# Variants of a Minibinder Against a Streptomyces Putative Restriction Endonuclease Domain-Containing Protein

The target was a putative restriction endonuclease domain-containing protein from Streptomyces. Every structure and every outcome below is a structure prediction model's view of the interface; none was measured in a laboratory.

Target sequence: MSVAATDHTGPWTVDQVLALPEDRTTRYELLGESLVMSPAPGLRHQRASRRLANILEAAAHAAGAPVEVLEAVNVTLPSGLVVPDIVVVDKAAATEDIVSIDADAVQLVVELVSPGNKTMDRKFKPMLYAEAAVPYFWRLEFDPAPRLIVSELDSGRYVESTTALAGAMTRIDAPFPVDIDPAGLPRQ

Starting binder sequence: MKITFSDAMEVMDLILELRNIVRAEDDSEEVEEAFEDLYEILYDMYENNEPEGFEEFRAFIRELLNQ

Backbone model:
């Protein structure tokens, strides 16, 4: 059943959100019972996402990690449906023809903070990921300079373990070893 | 008393409902920044376990929805 976003004020279900017609200018997420619509990200964001996903995929291959790195895919949480910028998922869960991935298959979520979603990206989405028991959460901040904040789940909350600053290579050991200098991620 | 994840999500749903109503009339950046502040207030109360402030905040959001 297809339901246009403007024709339904709530409450929403995961299936209703997944049934929405594709709109390349809008990202649809479900937080609790509420539909959240976000604009498509800008070029700096998309460039950084692709480059970081490529770095993660190459590092996963080098480590022999049985994972797949995916961008902007639906993840089903106990509390809704989200579309993280990047996810690292168990390879066995990333089968063809699925429209969403269950959070229990997700090892890492990466959010690239945008001006329009600062509190959501920095605070609420990590709260949702922690409730879903996602082991690792990374956040890329762009301003004033790119930096990657690396967190791991500890007793239901994320604890920051490393910050990778622009201009130097930083080794991150989990979920697999990867070397990252954030300076190159948003660079034109 | 402890603010549960379910309590926080209930209030998040109320804030998002309010946002949809307000944005139908005013989709300015200023309105979005006001809702960013509300998300941050809710998160801080949940994270720091401030149950009295939480109850007052929930009532405030419900009152705004009734207007």
């Amino acid at each position: 059943m297809s339901v246009a976003a403007t024709d339904h004020t709530g409450p929403w279900t995961v299936d209703q959100v997944l049934a929405l017609p594709e709109d390349r200018t809008t990202r649809y997420e479900l937080l609790g019972e509420s539909l959240v619509m976000s604009p498509a990200p800008g070029l700096r964001h998309q460039r950084a996402s692709r480059r970081l996903a490529n770095i993660l995929e190459a590092a996963a291959h080098a480590a022999g990690a049985p994972v797949e790195v995916l961008e902007a895919v639906n993840v089903t949480l106990p509390s809704g449906l989200v579309v993280p910028d990047i996810v690292v998922v168990d390879k066995a869960a990333a089968t063809e023809d699925i429209v969403s991935i269950d959070a229990d298959a997700v090892q890492l979520v990466v959010e690239l903070v945008s001006p329009g979603n600062k509190t959501m990206d920095r605070k609420f989405k990590p709260m949702l990921y922690a409730e879903a028991a996602v082991p690792y959460f990374w956040r890329l901040e762009f301003d004033p300079a790119p930096r990657l904040i690396v967190s791991e789940l500890d007793s239901g909350r994320y604890v920051e373990s490393t910050t990778a600053l622009a201009g130097a290579m930083t080794r991150i050991d989990a979920p697999f070893p990867v070397d990252i200098d954030p300076a190159g991620l948003p660079r034109q | 008393m402890k603010i549960t994840f379910s309590d926080a999500m209930e209030v998040m749903d109320l804030i998002l409902e309010l946002r949809n109503i307000v944005r139908a009339e005013d989709d300015s950046e200023e309105v979005e920044e006001a809702f960013e502040d509300l998300y941050e207030i809710l998160y801080d109360m949940y994270e720091n376990n401030e149950p009295e402030g939480f109850e007052e905040f929930r009532a405030f959001i419900r009152e705004l929805l009734n207007q």

## Tyr43 to Trp

The thing to know about Tyr43 to Trp, a change in the binder's second helix, is that it was predicted to strengthen the interaction with the target by a large margin. Tyr43 had packed against the target's Lys123, Phe124 and Met127, and Trp43 covered the same three residues. Elsewhere, binder Phe5 reached Phe124, while the salt bridges from binder Glu40 to Lys123 and Glu47 to Arg157 were lost. The larger aromatic surface probably suited this largely hydrophobic patch better. Trp43 was carried into the reference.

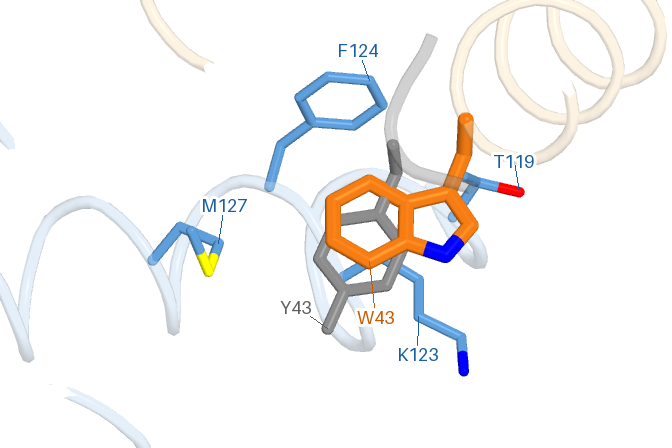
Tyr43 to Trp, with the old side chain in gray, the new one in orange and target residues Thr119, Lys123, Phe124 and Met127 in blue. These views use one predicted model apiece and draw its polar contacts as dashes; only those that persist from model to model count as bonds in the text.

## Asp13 to His with Leu42 to Tyr

With the reference as the baseline, Asp13 to His together with Leu42 to Tyr was predicted to lower affinity for the target greatly. In the first helix, Asp13 had hydrogen-bonded to Ser34 and to the backbone of Glu33 on the target; His13 kept none of these bonds and packed against Gly32 instead. In the second helix, Leu42 and Tyr42 both packed against the target's Phe124. Loss of the acidic side chain may have contributed, but the pair was not separated, so neither change can be blamed alone. The reference stood.

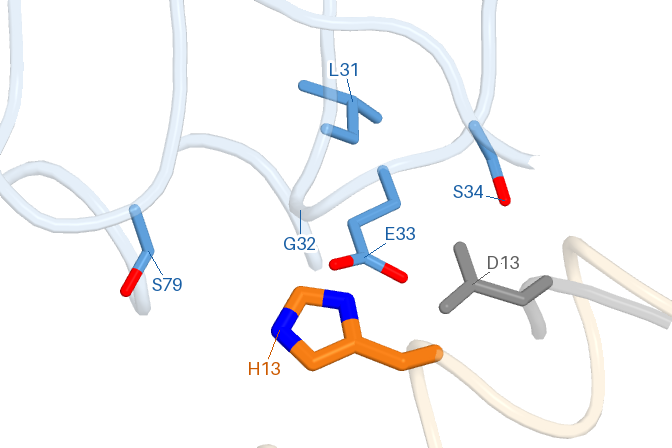
Asp13 to His, shown with target residues Leu31, Gly32, Glu33, Ser34 and Ser79.

## Leu16 to Tyr

Should Leu16 be changed to Tyr, recognition of the target would, by prediction, deteriorate sharply. Leu16, in the first helix, had packed against the target's Ser34 and Val36. Tyr16 packed against Val36 and Met37 and gained a hydrogen bond to the backbone of Met37, but the whole binder moved, and Asp13 lost its bonds to Glu33 and Ser34. The bulkier ring probably did not fit where leucine had sat. Leu16 was kept.

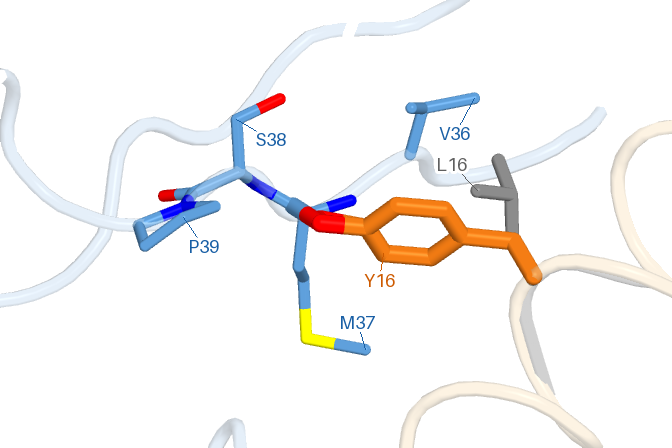
Leu16 to Tyr, with the old binder laid onto the new pose and target residues Val36, Met37, Ser38 and Pro39 drawn.

## Arg19 to Gln

The thing to know about Arg19 to Gln is that it was predicted to leave the interaction with the target about as it was. Arg19, in the first helix, had made only slight contact with the target's Val36, Met37 and Asn117, and Gln19 made no steady contact at all. With so little at stake at this position, a near-neutral result is unsurprising. Arg19 stayed in the reference.

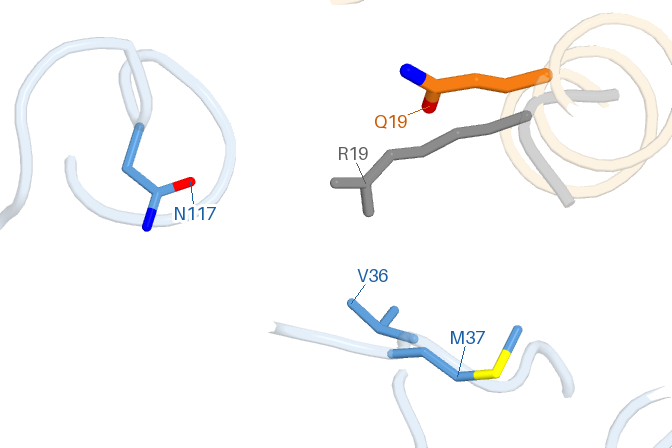
Arg19 to Gln, shown with target residues Val36, Met37 and Asn117.

## Asn20 to Met with Trp43 to Tyr

With the reference as the baseline, Asn20 to Met together with Trp43 to Tyr was predicted to lower affinity for the target greatly. Asn20, in the first helix, had hydrogen-bonded to the backbone of the target's Leu35; Met20 packed against Met37 instead. Tyr43 touched the same Lys123, Phe124 and Met127 as Trp43. The first variant had already shown a large predicted gap between Tyr43 and Trp43, so the smaller ring probably accounts for much of the loss, while the share due to Met20 remains unknown. Neither change was kept.

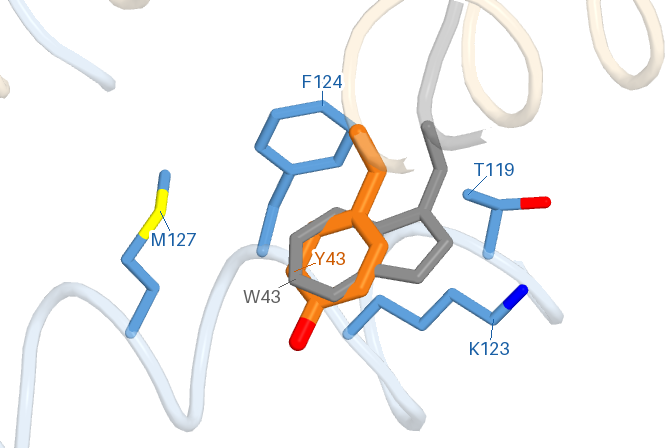
Trp43 to Tyr, shown with target residues Thr119, Lys123, Phe124 and Met127.

## Leu16 to His

Should Leu16 be changed to His, recognition of the target would be expected to deteriorate sharply. Leu16 had packed against the target's Ser34 and Val36; His16 kept only Val36. Nearby, binder Asp13 lost a hydrogen bond to Ser34, and binder Tyr39 lost its packing on Met120. A polar ring is probably a poor substitute for an aliphatic side chain here, much as the larger tyrosine was. Leu16 was kept.

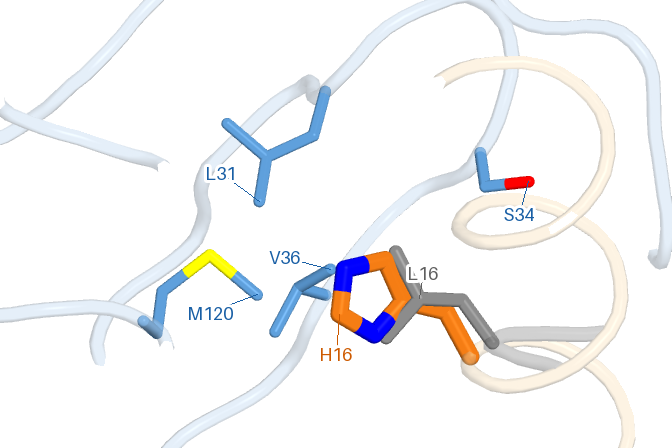
Leu16 to His, shown with target residues Leu31, Ser34, Val36 and Met120.

## Leu42 to Met

The thing to know about Leu42 to Met is that it was predicted to weaken the interaction with the target by a large margin. Both side chains, in the second helix, packed against the target's Phe124. Elsewhere, binder Met12 gained contact with Leu31 and binder Phe5 lost contact with Phe124. Leucine and methionine are both hydrophobic and similar in size, and these contacts do not explain so large a drop. Leu42 was retained.

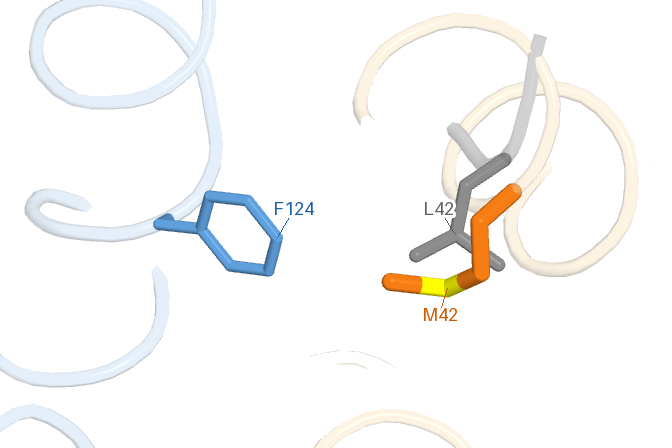
Leu42 to Met, shown with target residue Phe124.

## Glu36 to Thr

With the reference as the baseline, Glu36 to Thr was predicted to lower affinity for the target greatly. Glu36, in the second helix, had packed against the target's Lys118 and Thr119, with hydrogen bonds to the backbone of both and to the side chain of Thr119. With Thr36, the model settled on no reliable placement, so new contacts cannot be read. Threonine is shorter and uncharged, and probably could not replace the carboxylate. Glu36 stayed.

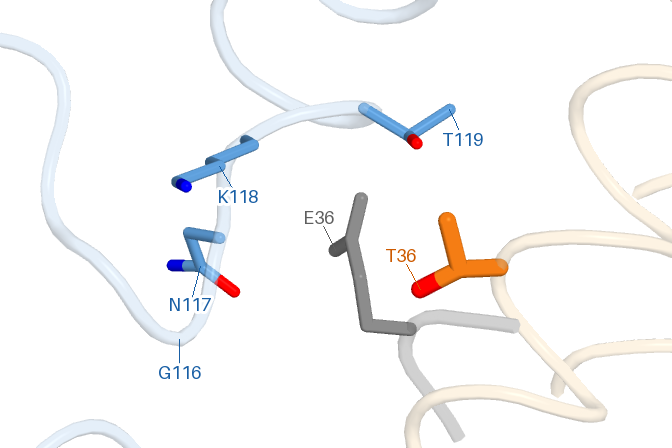
Glu36 to Thr, shown with target residues Gly116, Asn117, Lys118 and Thr119.

## Trp43 to Phe

Should Trp43 be changed to Phe, recognition of the target would, by prediction, deteriorate sharply. Phe43 still packed against the target's Lys123, Phe124 and Met127, as Trp43 had. Binder Phe5 and Met9 both lost contact with Phe124, turning to Glu131 and Leu128 respectively. Since Tyr43 also ranked far below Trp43, aromatic character alone seems insufficient, and the size of tryptophan probably matters. Trp43 was kept.

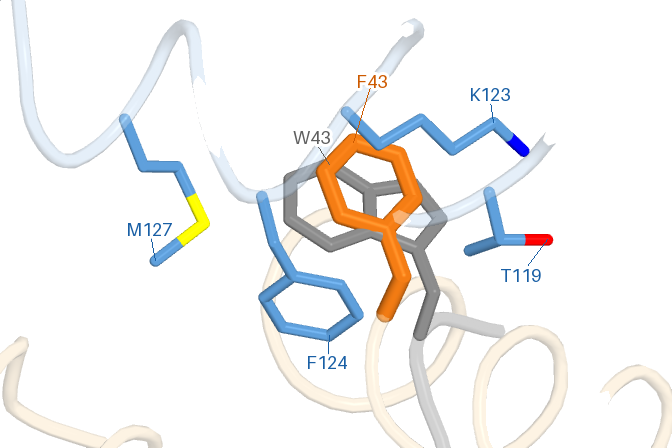
Trp43 to Phe, shown with target residues Thr119, Lys123, Phe124 and Met127.

## Phe5 to Ala

The thing to know about Phe5 to Ala is that it was predicted to leave the interaction with the target about as it was. Phe5, near the start of the first helix, had packed against the target's Phe124, Met127 and Leu128; Ala5 touched only Met127. Binder Met9 gained contact with Met127 and Leu128, which may have made up for the missing ring. Phe5 remained in the reference.

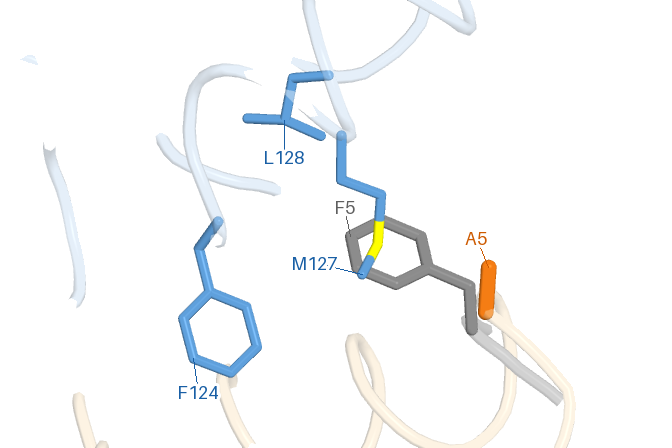
Phe5 to Ala, shown with target residues Phe124, Met127 and Leu128.

## Glu36 to Lys

With the reference as the baseline, Glu36 to Lys was predicted to lower affinity for the target greatly. The contacts of Glu36 with the target's Lys118 and Thr119 were again at stake, and again the model gave no trustworthy placement for the variant. Lysine reverses the charge beside Lys118, which probably invites repulsion where the acid had been favorable. Glu36 was kept.

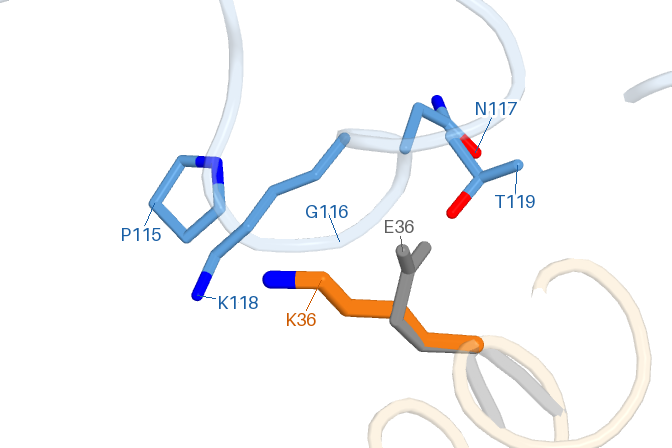
Glu36 to Lys, with the variant laid onto the earlier design's pose and target residues Pro115, Gly116, Asn117, Lys118 and Thr119 drawn.

## Asn20 to Trp

Should Asn20 be changed to Trp, recognition of the target would be expected to deteriorate, though less drastically than in the heaviest losses. The side chain of Asn20 had hydrogen-bonded to the backbone of the target's Leu35. Trp20 gave up that bond and packed against Ala5, Thr6, Leu35 and Met37. The added contact evidently did not compensate in the prediction, perhaps because a polar partner was lost. Asn20 was retained.

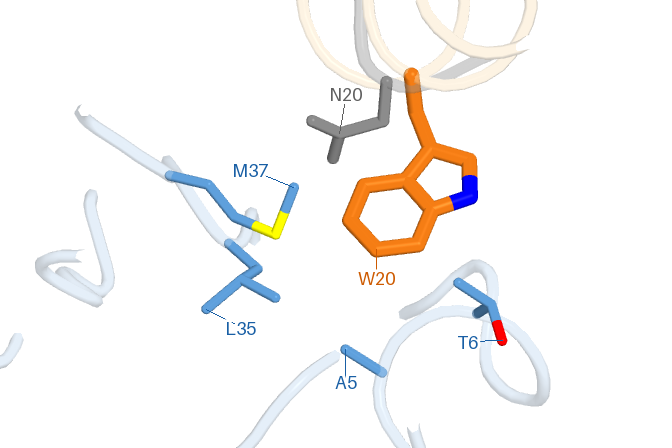
Asn20 to Trp, shown with target residues Ala5, Thr6, Leu35 and Met37.

## Met9 to Phe

The thing to know about Met9 to Phe is that it was predicted to leave the interaction with the target about as it was. Met9, in the first helix, had packed against the target's Leu31 and Phe124. Phe9 kept Leu31, lost Phe124, and added Gly32, Ser79 and Leu128. One hydrophobic side chain replaced another, and the contacts gained and lost may have roughly balanced. Met9 stayed.

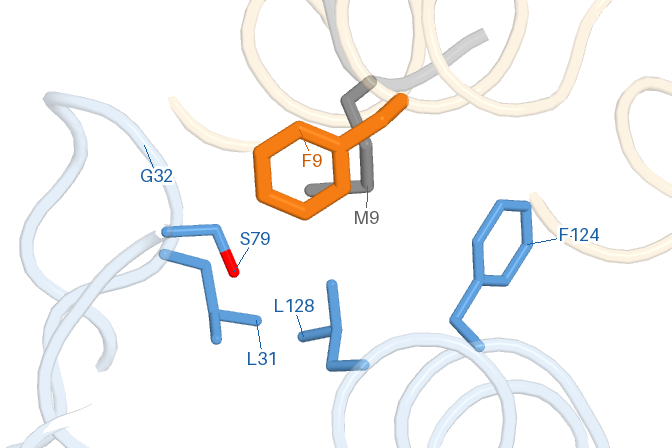
Met9 to Phe, shown with target residues Leu31, Gly32, Ser79, Phe124 and Leu128.

## Phe5 to Asp

With the reference as the baseline, Phe5 to Asp was predicted to keep affinity for the target close to baseline. Asp5 kept contact with the target's Met127, lost Phe124 and Leu128, and formed a salt bridge with Arg157. Binder Met9 moved from Leu31 and Phe124 to Met127 and Leu128. The new charge pairing may have offset the lost hydrophobic contact. Phe5 still remained in the reference.

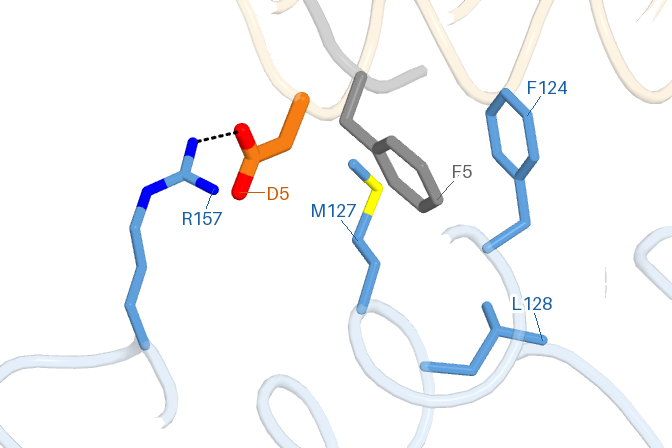
Phe5 to Asp, shown with target residues Phe124, Met127, Leu128 and Arg157.

## Phe5 to Gln

Should Phe5 be changed to Gln, recognition of the target would, by prediction, improve. Gln5 kept only the contact with the target's Met127, while binder Met9 gained Met127 and lost Phe124. Alanine and aspartate had shown that the phenyl ring was dispensable here, but the contacts do not reveal why glutamine ranked above them. Gln5 was carried into the reference.

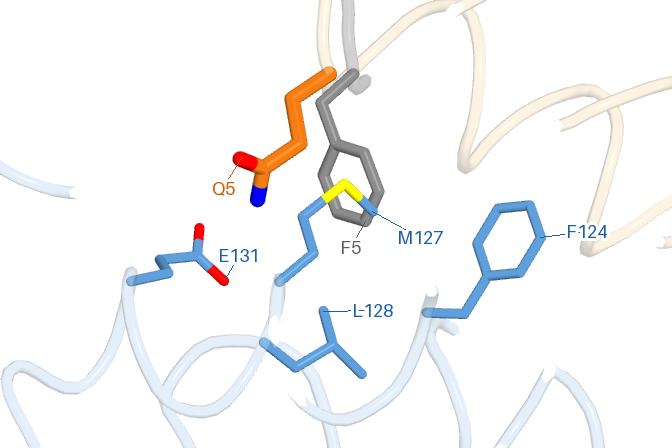
Phe5 to Gln, shown with target residues Phe124, Met127, Leu128 and Glu131.

## Asp13 to Glu with Tyr39 to Phe

The thing to know about Asp13 to Glu combined with Tyr39 to Phe is that the pair was predicted to strengthen the interaction with the target. Glu13 preserved the hydrogen bonds of Asp13 to Ser34 and to the backbone of Glu33, and also packed against the target's Gly32 and Ser34. Phe39, in the second helix, packed against Thr119 and Met120 just as Tyr39 had. The longer acid probably reached more of the target, but the gain belongs to the pair, as neither change was tested alone. Both entered the reference.

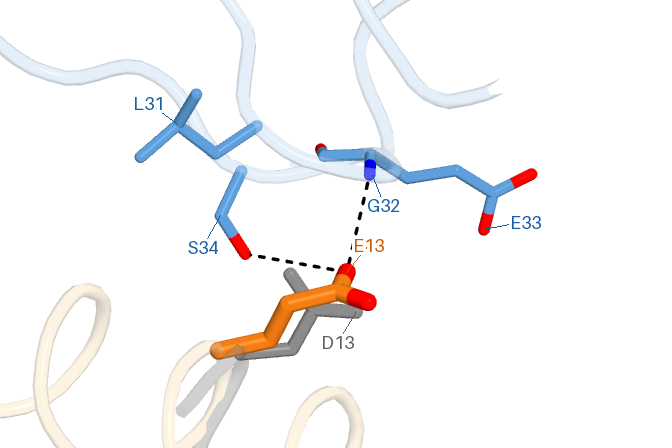
Asp13 to Glu, shown with target residues Leu31, Gly32, Glu33 and Ser34.

## Glu17 to Asp

With the reference as the baseline, Glu17 to Asp was predicted to keep affinity for the target about level. Glu17, in the first helix, had made no steady contact with the target, whereas Asp17 formed a hydrogen bond to Ser34. Binder Glu13 already bonded to Ser34, so the extra bond may have added little. Glu17 was kept.

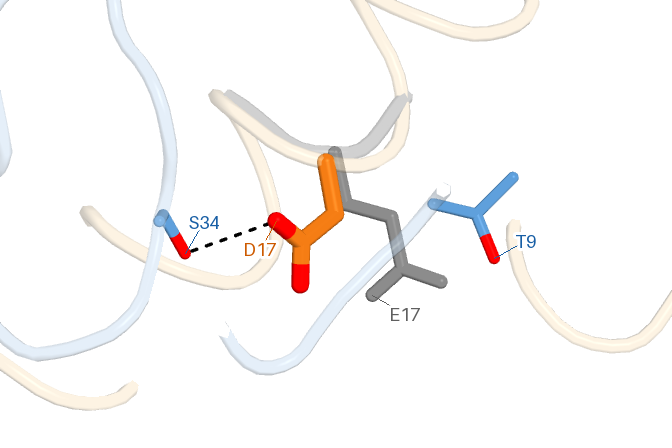
Glu17 to Asp, shown with target residues Thr9 and Ser34.

## Phe39 to Met

Should Phe39 be changed to Met, recognition of the target would be expected to continue much as before. Met39 packed against the same Thr119 and Met120 on the target, and binder Glu36 regained a hydrogen bond to the backbone of Lys118. Either hydrophobic side chain probably serves at this position. Phe39 stayed.

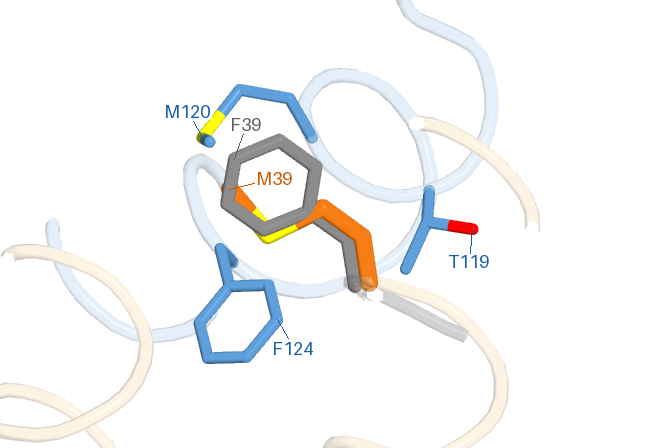
Phe39 to Met, shown with target residues Thr119, Met120 and Phe124.

## The Final Design

The best design overall was the reference left standing after these variants. It carried Phe5 to Gln, Asp13 to Glu, Tyr39 to Phe and Tyr43 to Trp, and was predicted to bind far better than the starting design.

Final binder sequence: MKITQSDAMEVMELILELRNIVRAEDDSEEVEEAFEDLFEILWDMYENNEPEGFEEFRAFIRELLNQ

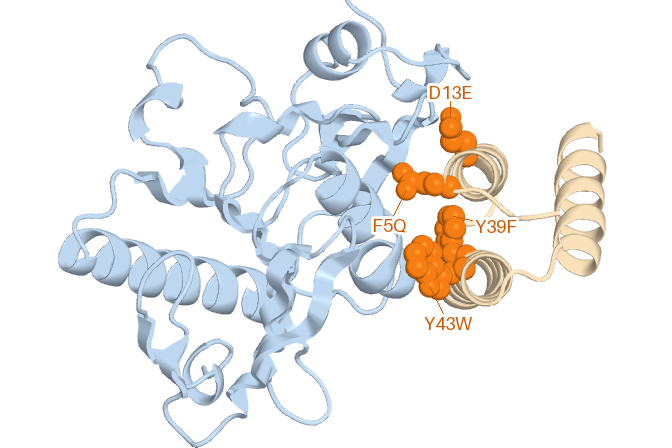
The whole final complex, with the target in pale blue, the binder in pale orange and the side chains that differ from the start as orange spheres.

## What This Target Wants from a Binder

The predictions favor a large aromatic side chain at binder position 43, against the target's Lys123, Phe124 and Met127. Tryptophan ranked far above both tyrosine and phenylalanine. Beside it, position 42 favors leucine against Phe124; methionine cost a great deal for reasons the contacts do not show, and tyrosine was tried only alongside another change.

Position 16 favors leucine, near the target's Leu31, Ser34 and Val36, and both aromatic replacements were costly. Position 36 favors glutamate, which bonds with Thr119 and lies against Lys118; neither a short neutral residue nor a positive charge was tolerated. An acid also appears to suit position 13, facing Ser34 and the backbone of Glu33, although every change there was paired with another. At position 20, asparagine, with its bond to the backbone of Leu35, was preferred over tryptophan, while methionine was never judged alone.

Other positions are more forgiving. Position 5 does not need an aromatic ring, and glutamine ranked best there. Position 9 accepted methionine or phenylalanine, and position 39 phenylalanine or methionine. The single changes tried at positions 17 and 19 mattered little. The predictions therefore favor protecting Trp43, Leu42, Glu36 and Leu16 first, and avoiding the exchange of a hydrogen-bonding side chain for hydrophobic bulk merely because the bulk touches more of the target.